# Designing a minibinder for a HicB-like antitoxin

How do you bind a surface where carboxylates sit right beside greasy side chains? Covering the nonpolar groups pays, but taking water away from a charge costs energy unless something replaces it. That is the problem at this site on a bacterial HicB-like antitoxin domain-containing protein, which spans a helix, a neighbouring sheet and nearby loops.

Target sequence: MKDLSKYPFEIRPLSKKEGGGYMISFTDFSECISDGETIAEAIENGMDALQETIAALESLNMPVPEPDSGGSHSGKFIQRVPKSIHARLVMRAKQEDVSMNSLVLSILAESLGKREKV

Starting binder, 82 residues: PPPPDYRYTPVLAEPLPGGAVRVILRDDDGRYHLADVDADGRVRPAQVSPEPAPPREPRPARFLDPRLQRAARLAADHLRRQ

Folding the sequences together gives this model.
């Protein structure tokens, strides 16, 4: 039996357009989410969804992401940045003769791979 | 042959490259079905788990992306017609 308590999760409130309440998501999976009217209900429903997802993957002999693995994340996201930041990225990418994507990857990898300097 | 009210309950939906969606569904006998739904809505069943899972209380799957919700519904409808 997998220890479900090892999987990190995030909780956020849902807007009125989203139906209200709270949403829980498990970050090691692409879209393993649930919701509830209260935080406690969201967690309860989320743990049930997590258990079902793992059972389904195991029954189909598919890989189950390990806790804290980043699992089935696509590696792709869209970020809006202020125009000044965008301009700086364009100029630096041109100076370094690399694509915008390559430059951003280098910056993110360096930042995530280092402890914060004091 | 399954009864007319036999259900295929979506458990997981995952977007794939090219606009396809991979769906996993649980049937009323406790088996999990893997099916891919392409961007045109065509359902391609791929795999069924070899043994039924233990009974459990069903809970509705929730999908934020309407494309995933639609794909899950199409896959469930397709399997019911089989």
């Amino acid at each position: 039996m997998k220890d479900l308590s090892k999987y990190p999760f995030e909780i956020r409130p849902l807007s009125k357009k989203e139906g209200g309440g709270y949403m829980i998501s498990f970050t090691d999976f692409s879209e393993c989410i649930s919701d509830g009217e209260t935080i406690a209900e969201a967690i309860e429903n989320g743990m049930d969804a997590l258990q079902e997802t793992i059972a389904a993957l195991e029954s189909l002999n598919m890989p189950v992401p390990e806790p804290d693995s980043g699992g089935s994340h696509s590696g792709k996201f869209i970020q809006r940045v202020p125009k000044s930041i965008h301009a700086r990225l364009v100029m630096r990418a041109k100076q370094e003769d690399v694509s915008m994507n390559s430059l951003v990857l280098s910056i993110l990898a360096e930042s995530l791979g280092k402890r914060e300097k004091v | 042959p399954p009864p007319p009210d036999y259900r295929y309950t979506p458990v997981l939906a995952e977007p794939l490259p090219g606009g396809a969606v991979r769906v996993i569904l649980r049937d009323d006998d406790g088996r999990y079905h893997l099916a891919d739904v392409d961007a045109d809505g065509r359902v391609r069943p791929a795999q069924v788990s070899p043994e039924p899972a233990p009974p459990r209380e069903p809970r509705p799957a929730r999908f934020l992306d309407p494309r995933l919700q639609r794909a899950a519904r199409l896959a469930a409808d397709h399997l019911r017609r089989q």

All structures and effects here come from computer prediction, not measurement. Each design is made from the best one so far, the parent, and compared with it. Mutations are always in the binder, and target residues are labelled as such.

## 1. Positions 24 and 57

With I to V at position 24 and E to K at position 57, predicted binding stays about the same, so the parent is kept. I24, on the binder's second strand, rests against target L60 and M62. Valine, a carbon shorter, keeps only L60. Loop residue 57 goes from grazing target D48 to having no stable partner, and binder L12 leaves target T53. As a pair, these changes appear tolerable.

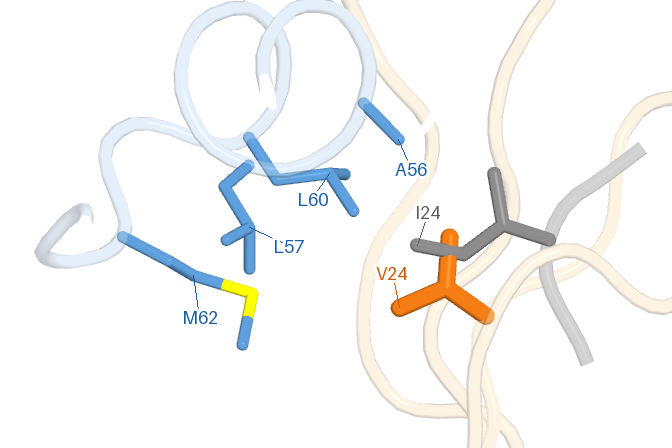
I to V at position 24 near target L60 and M62, with the old side chain gray, the new one orange and target residues blue. The close-ups each come from a single predicted structure, whose polar contacts are dashed; the text counts only contacts that most of the models share.

## 2. Position 59

With R to Y at position 59, the binder is predicted to rank above the parent. In this loop, R59 hydrogen-bonds to target N45 and forms a salt bridge with target D48. Tyrosine instead lies across target N45, D48, A49 and E52 on the helix, hydrogen-bonds to target S34 on the strand, and uses its backbone to bond to E52. That broader fit seems to outweigh the lost ion pairs, including one between binder R56 and target D48. Y59 is carried forward.

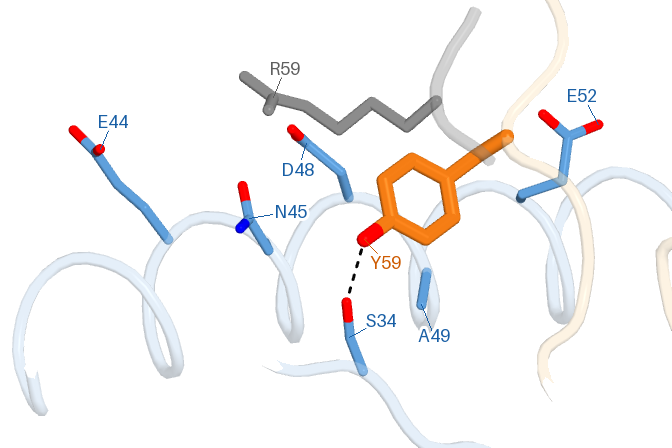
R to Y at position 59, with target S34, N45, D48, A49 and E52.

## 3. Position 34

Changing L to N at position 34 makes the binder much less potent in the prediction. L34, on the third strand, touches target M62, and with asparagine there is no reliable pose. A polar amide is presumably a poor substitute in this nonpolar contact.

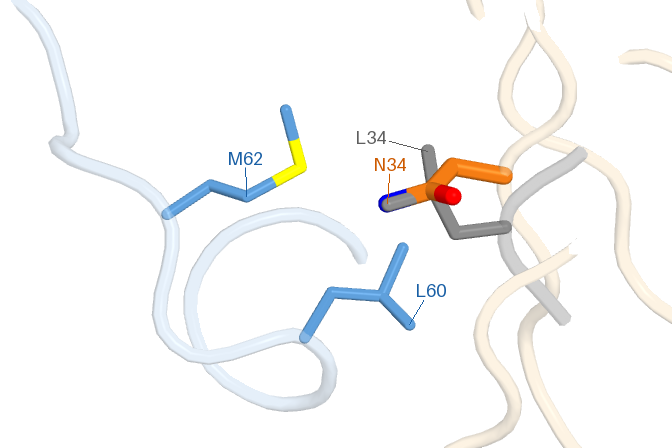
L to N at position 34, near target L60 and M62.

## 4. Position 24

The binder bearing I to H at position 24 is expected to stick far less well than the parent. No trustworthy complex emerges. Valine was tolerated here in design 1, so target L60 and M62 probably favor an aliphatic neighbour over a polar ring.

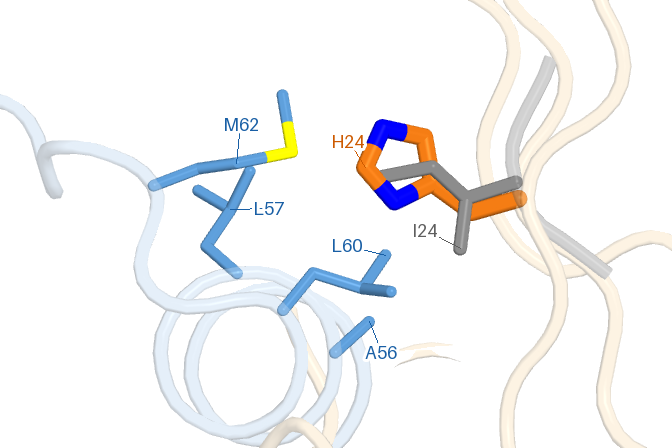
I to H at position 24, laid onto the parent's pose near target A56, L60 and M62.

## 5. Position 34

For L to F at position 34, predicted binding deteriorates sharply. Leucine's contact with target M62 gives way to an uncertain pose. Since both asparagine and the nonpolar phenylalanine do badly, I infer that shape matters here as well as greasiness.

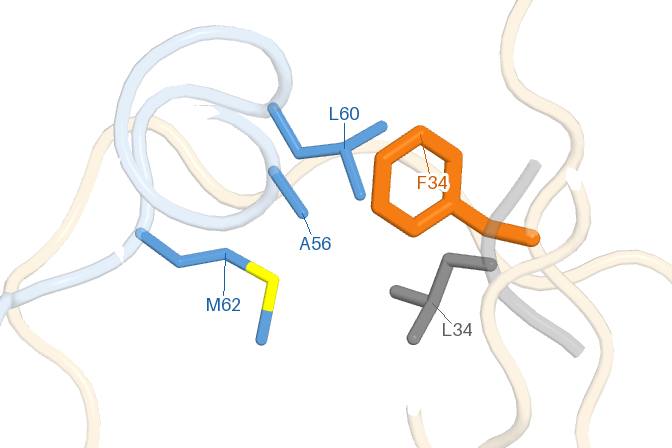
L to F at position 34, laid onto the parent's pose near target A56, L60 and M62.

## 6. Positions 59 and 63

With Y to Q at position 59 and F to V at position 63, the design is predicted to rank far below the parent. Glutamine hydrogen-bonds to target D48 but gives up the rest of tyrosine's footprint. Loop residue 63 only skims the target either way, while binder R62 and L64 lose their packing on target I33. Losing the tyrosine is the likelier cause, though the pair doesn't isolate it.

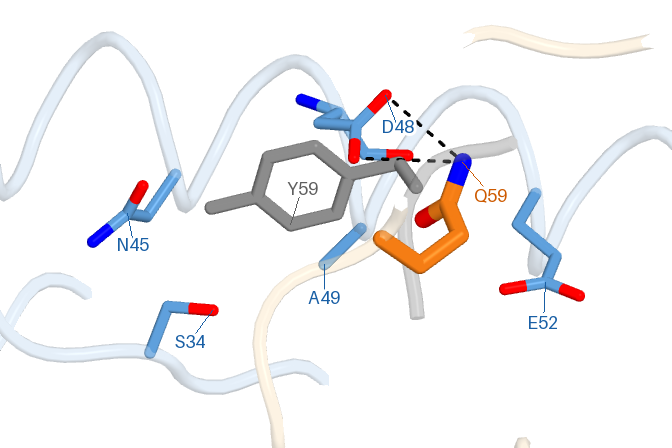
Y to Q at position 59, with target S34, N45, D48, A49 and E52.

## 7. Positions 47 and 63

Together, Q to D at position 47 and F to I at position 63 make the binder more potent in the model. On the fourth strand, D47 still touches target L60 but loses glutamine's hydrogen bond to its backbone. I63 has no persistent contact, where phenylalanine brushed target E31 and I33.

The gains appear elsewhere: binder L12 and E14 settle against target E31, and E14 hydrogen-bonds to target S30. Neither mutation can take the credit alone, and both are carried forward.

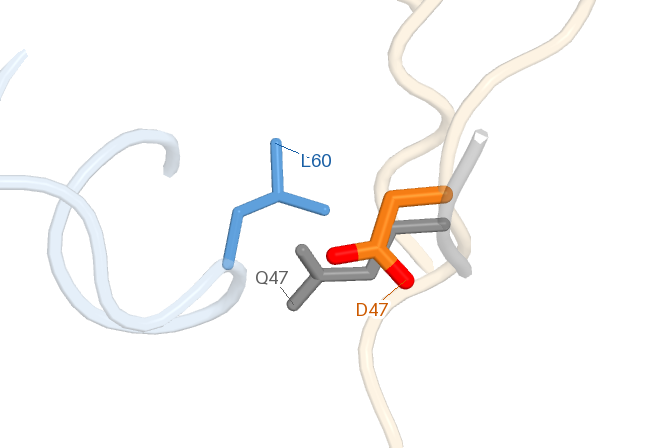
Q to D at position 47, beside target L60.

## 8. Positions 32 and 50

The binder bearing Y to F at position 32 and P to G at position 50 is predicted to stick much worse, with no dependable pose. Y32, on the third strand, covers target A55, A56, S59 and L60 and hydrogen-bonds to target E52. Phenylalanine lacks the hydroxyl for that bond. P50 only grazes target S59, but glycine could loosen its loop, so either mutation may be responsible.

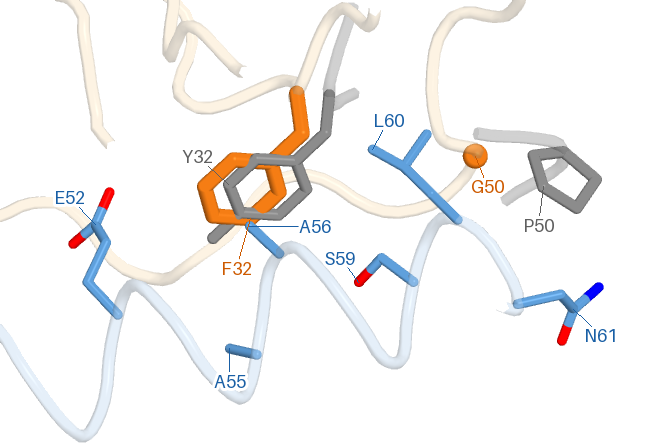
Y to F at position 32 and P to G at position 50, with target E52, A55, A56, S59 and L60.

## 9. Positions 34 and 49

For L to I at position 34 with S to I at position 49, computed binding falls steeply. In this parent, L34 leans on target L60 and loop residue S49 on target S59. The mutant cannot be placed with confidence. Isoleucine's branching may not suit position 34, or its bulk may crowd position 49.

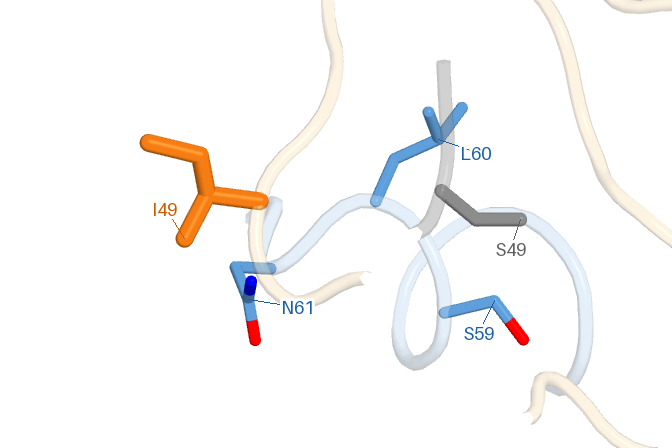
S to I at position 49, laid onto the parent's pose near target S59, L60 and N61.

## 10. Positions 56 and 62

With R to M at position 56 and R to Y at position 62, the predicted ranking is far below the parent's, and the pose is unreliable. Both loop arginines form salt bridges, R56 with target E52 and R62 with target D35. Neutral replacements cannot pair with those acids in the same way, which plausibly explains the drop without telling us which matters more.

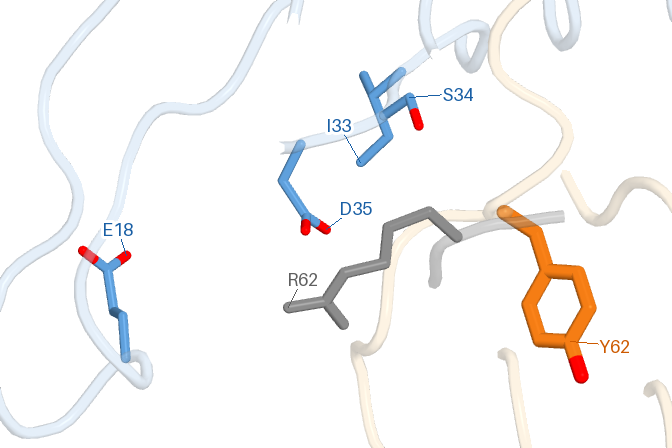
R to Y at position 62, laid onto the parent's pose near target I33, S34 and D35.

## 11. Positions 49 and 59

Combining S to D at position 49 with Y to R at position 59 leaves a binder predicted to be far less potent. No convincing pose remains. The reversion removes the ring that spans the target's helix and strand, and aspartate adds a charge where serine touched target S59. Design 2 already favors tyrosine over arginine, so the aspartate's share is unknown.

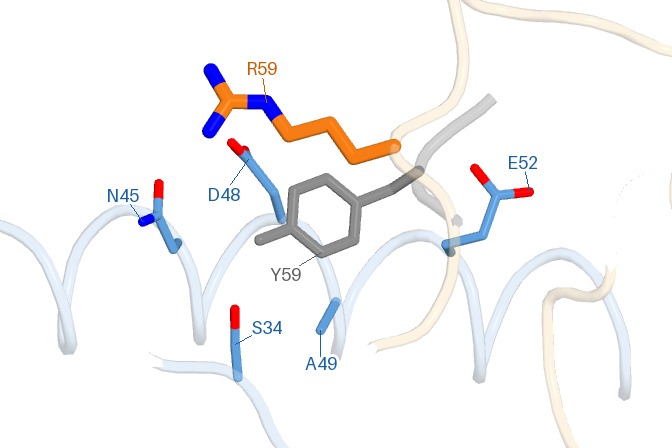
Y to R at position 59, laid onto the parent's pose near target S34, D48 and E52.

## 12. Position 62

The binder bearing R to A at position 62 is expected to stick far worse, and its placement becomes uncertain. Arginine lies along target I33, S34 and D35 and pairs its charge with D35. A methyl group offers neither the reach nor the charge. This single mutation shows that the prediction depends on R62 even with R56 intact.

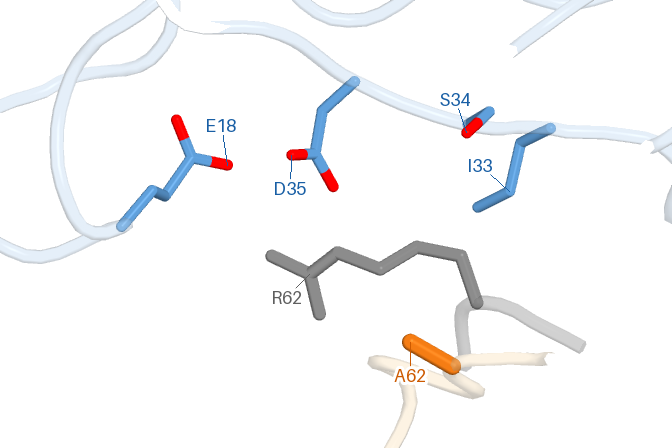
R to A at position 62, laid onto the parent's pose near target I33, S34 and D35.

## 13. Positions 57 and 68

For E to D at position 57 with L to E at position 68, modelled binding deteriorates badly. Residue 57 loses only a glancing touch on target E52. L68, in the binder's helix, rests on target E31, so glutamate there brings like charges together. The pose shifts and binder E14 loses target S30 and E31. Repulsion is a reasonable suspect, but position 57 may contribute too.

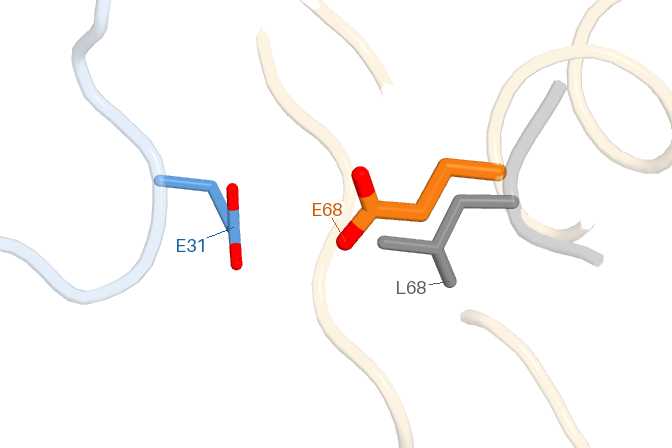
L to E at position 68 beside target E31, with the parent laid onto the new pose.

## 14. Position 14

With E to I at position 14, the binder is predicted to rank alongside the parent, which stays. On the first strand, E14 hydrogen-bonds to target S30 and touches target E31, whereas isoleucine hardly reaches either. Perhaps losing the bond is offset by removing an acid from beside another acid.

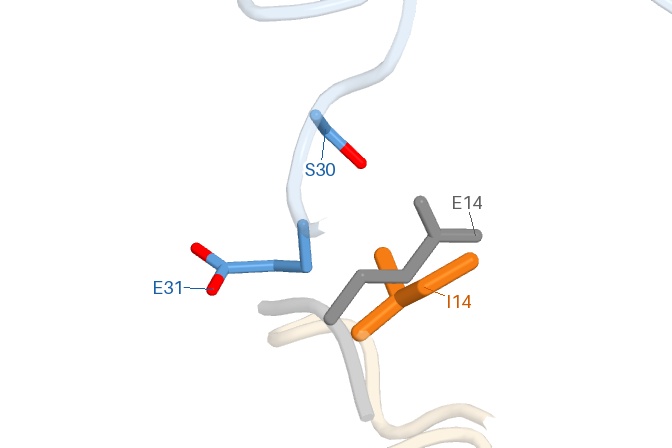
E to I at position 14, with target S30 and E31.

## 15. Position 68

Changing L to H at position 68 greatly lowers predicted potency. Histidine replaces leucine's packing on target E31 with a hydrogen bond, but binder L12 and E14 both lose E31, and E14 also loses target S30. Like glutamate in design 13, a polar group here seems to unsettle this edge of the interface. A new hydrogen bond is not automatically a gain.

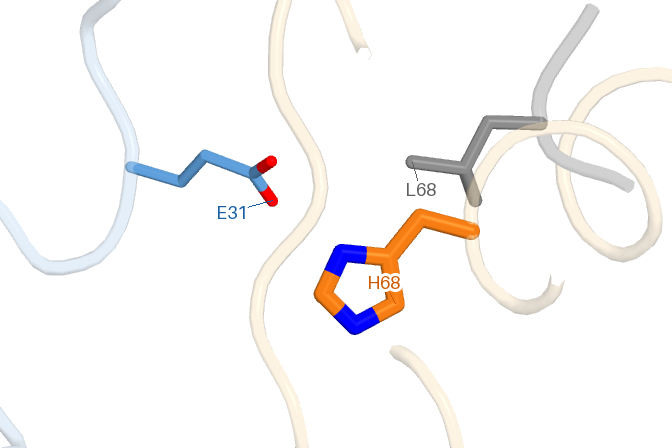
L to H at position 68, beside target E31.

## 16. Positions 11 and 22

The binder bearing V to P at position 11 and R to S at position 22 is predicted to stick less well than the parent. The pose moves, and first-strand residue 11 trades target E52 for T53. Residue 22, on the second strand, loses its faint contact with target M62, and binder E14 and L34 also lose their partners. Proline lacks a backbone NH and may distort the strand, though it isn't tested alone.

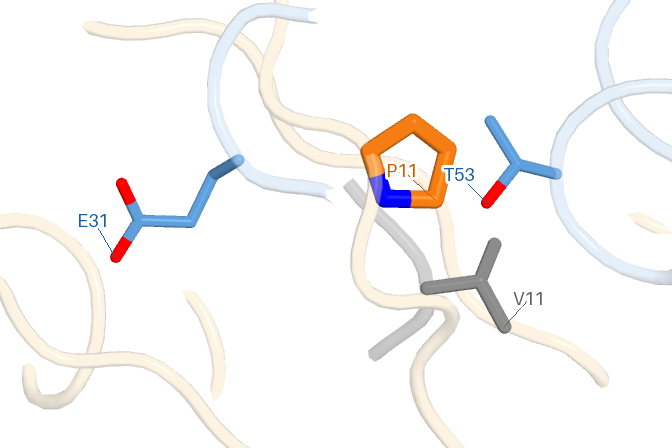
V to P at position 11 near target E31 and T53, with the parent laid onto the new pose.

## 17. Position 57

For E to R at position 57, predicted binding drops a long way. Glutamate grazes target E52, and arginine merely grazes target D48. Binder Y59 loses its backbone bond to target E52, and binder R62 its packing on target S34, hinting at a disturbed loop. The contacts don't explain so large a drop, nor does charge alone, since lysine was tolerated in design 1's different background.

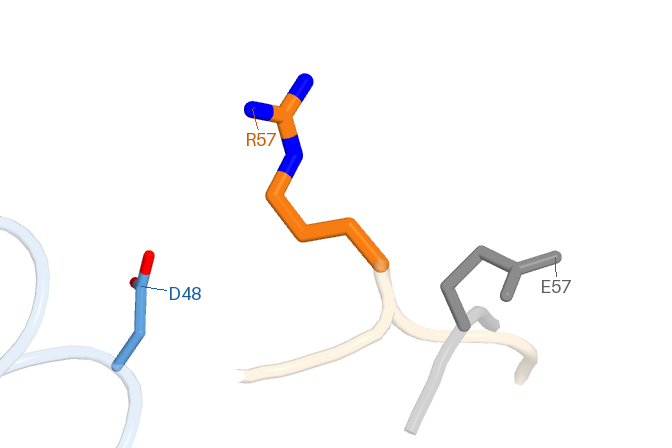
E to R at position 57, near target D48.

## 18. Position 59

With Y to P at position 59, the predicted ranking falls far below the parent. Proline touches only target D48, and binder L12 and E14 let go of target E31. Proline can neither reach target S34 nor donate a backbone hydrogen bond to target E52. Every alternative tried here lacks tyrosine's broad coverage, which probably explains the preference.

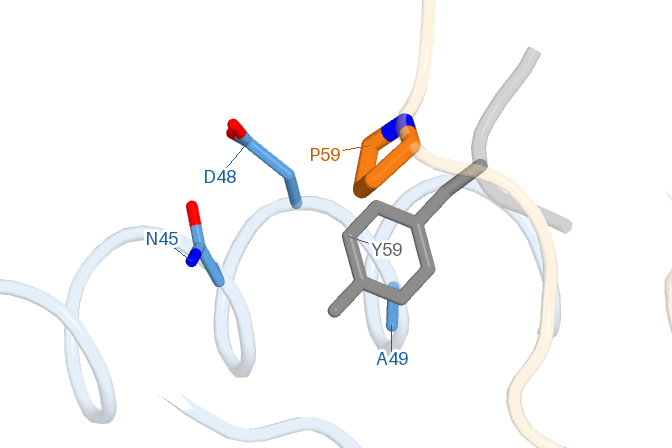
Y to P at position 59 near target N45, D48 and A49, with the parent laid onto the new pose.

## 19. Position 14

Changing E to R at position 14 makes the binder more potent in the prediction, and it is kept. The hydrogen bond to target S30 gives way to a salt bridge with target E31. Since neutral isoleucine made no real difference, the gain likely comes from supplying an opposite charge rather than just removing the acid.

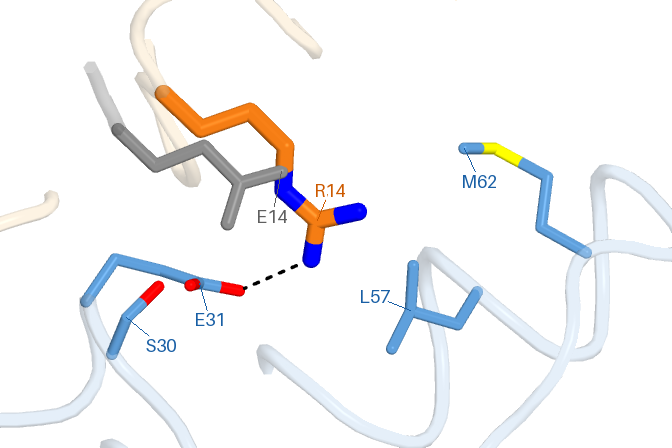
E to R at position 14, with target S30 and E31.

## What this target wants

Design 19 is the best overall, with a confidently modelled interface and predicted binding far better than the start. It carries E to R at position 14, Q to D at position 47, R to Y at position 59 and F to I at position 63.

Final binder: PPPPDYRYTPVLARPLPGGAVRVILRDDDGRYHLADVDADGRVRPADVSPEPAPPREPYPARILDPRLQRAARLAADHLRRQ

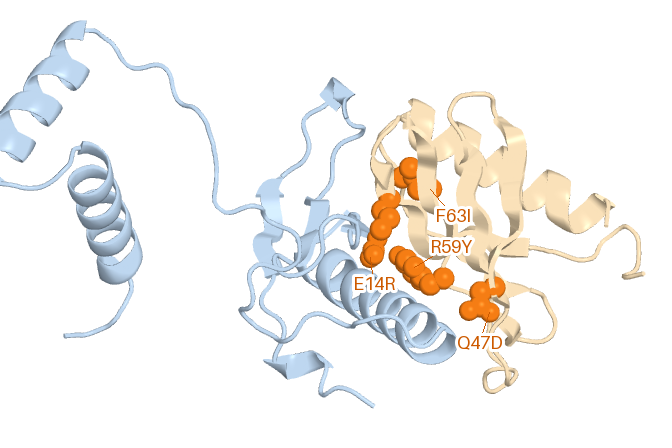
The final complex, with the target pale blue, the binder pale orange and side chains that differ from the start as orange spheres.

The predictions favor tyrosine at binder position 59, linking the target's helix to its strand, and arginines at 14 and 62, paired with target E31 and D35. Binder Y32 and R56 both engage target E52 and look worth keeping, though each was only changed alongside another residue.

Near target L60 and M62, they favor an aliphatic side chain at binder position 24 and leucine at 34. Leucine is also preferred at 68, even though neither leucine is among the final model's steady contacts. D47 and I63 are supported only as a pair.

Avoid polar replacements at 24, 34 and 68, an aromatic ring at 34, and removing the tyrosine at 59 or the arginine at 62. Don't add positive charge just because the target is acidic, either. Arginine is favored where it meets a specific carboxylate, as at 14, but is disfavored at 57 and loses to tyrosine at 59.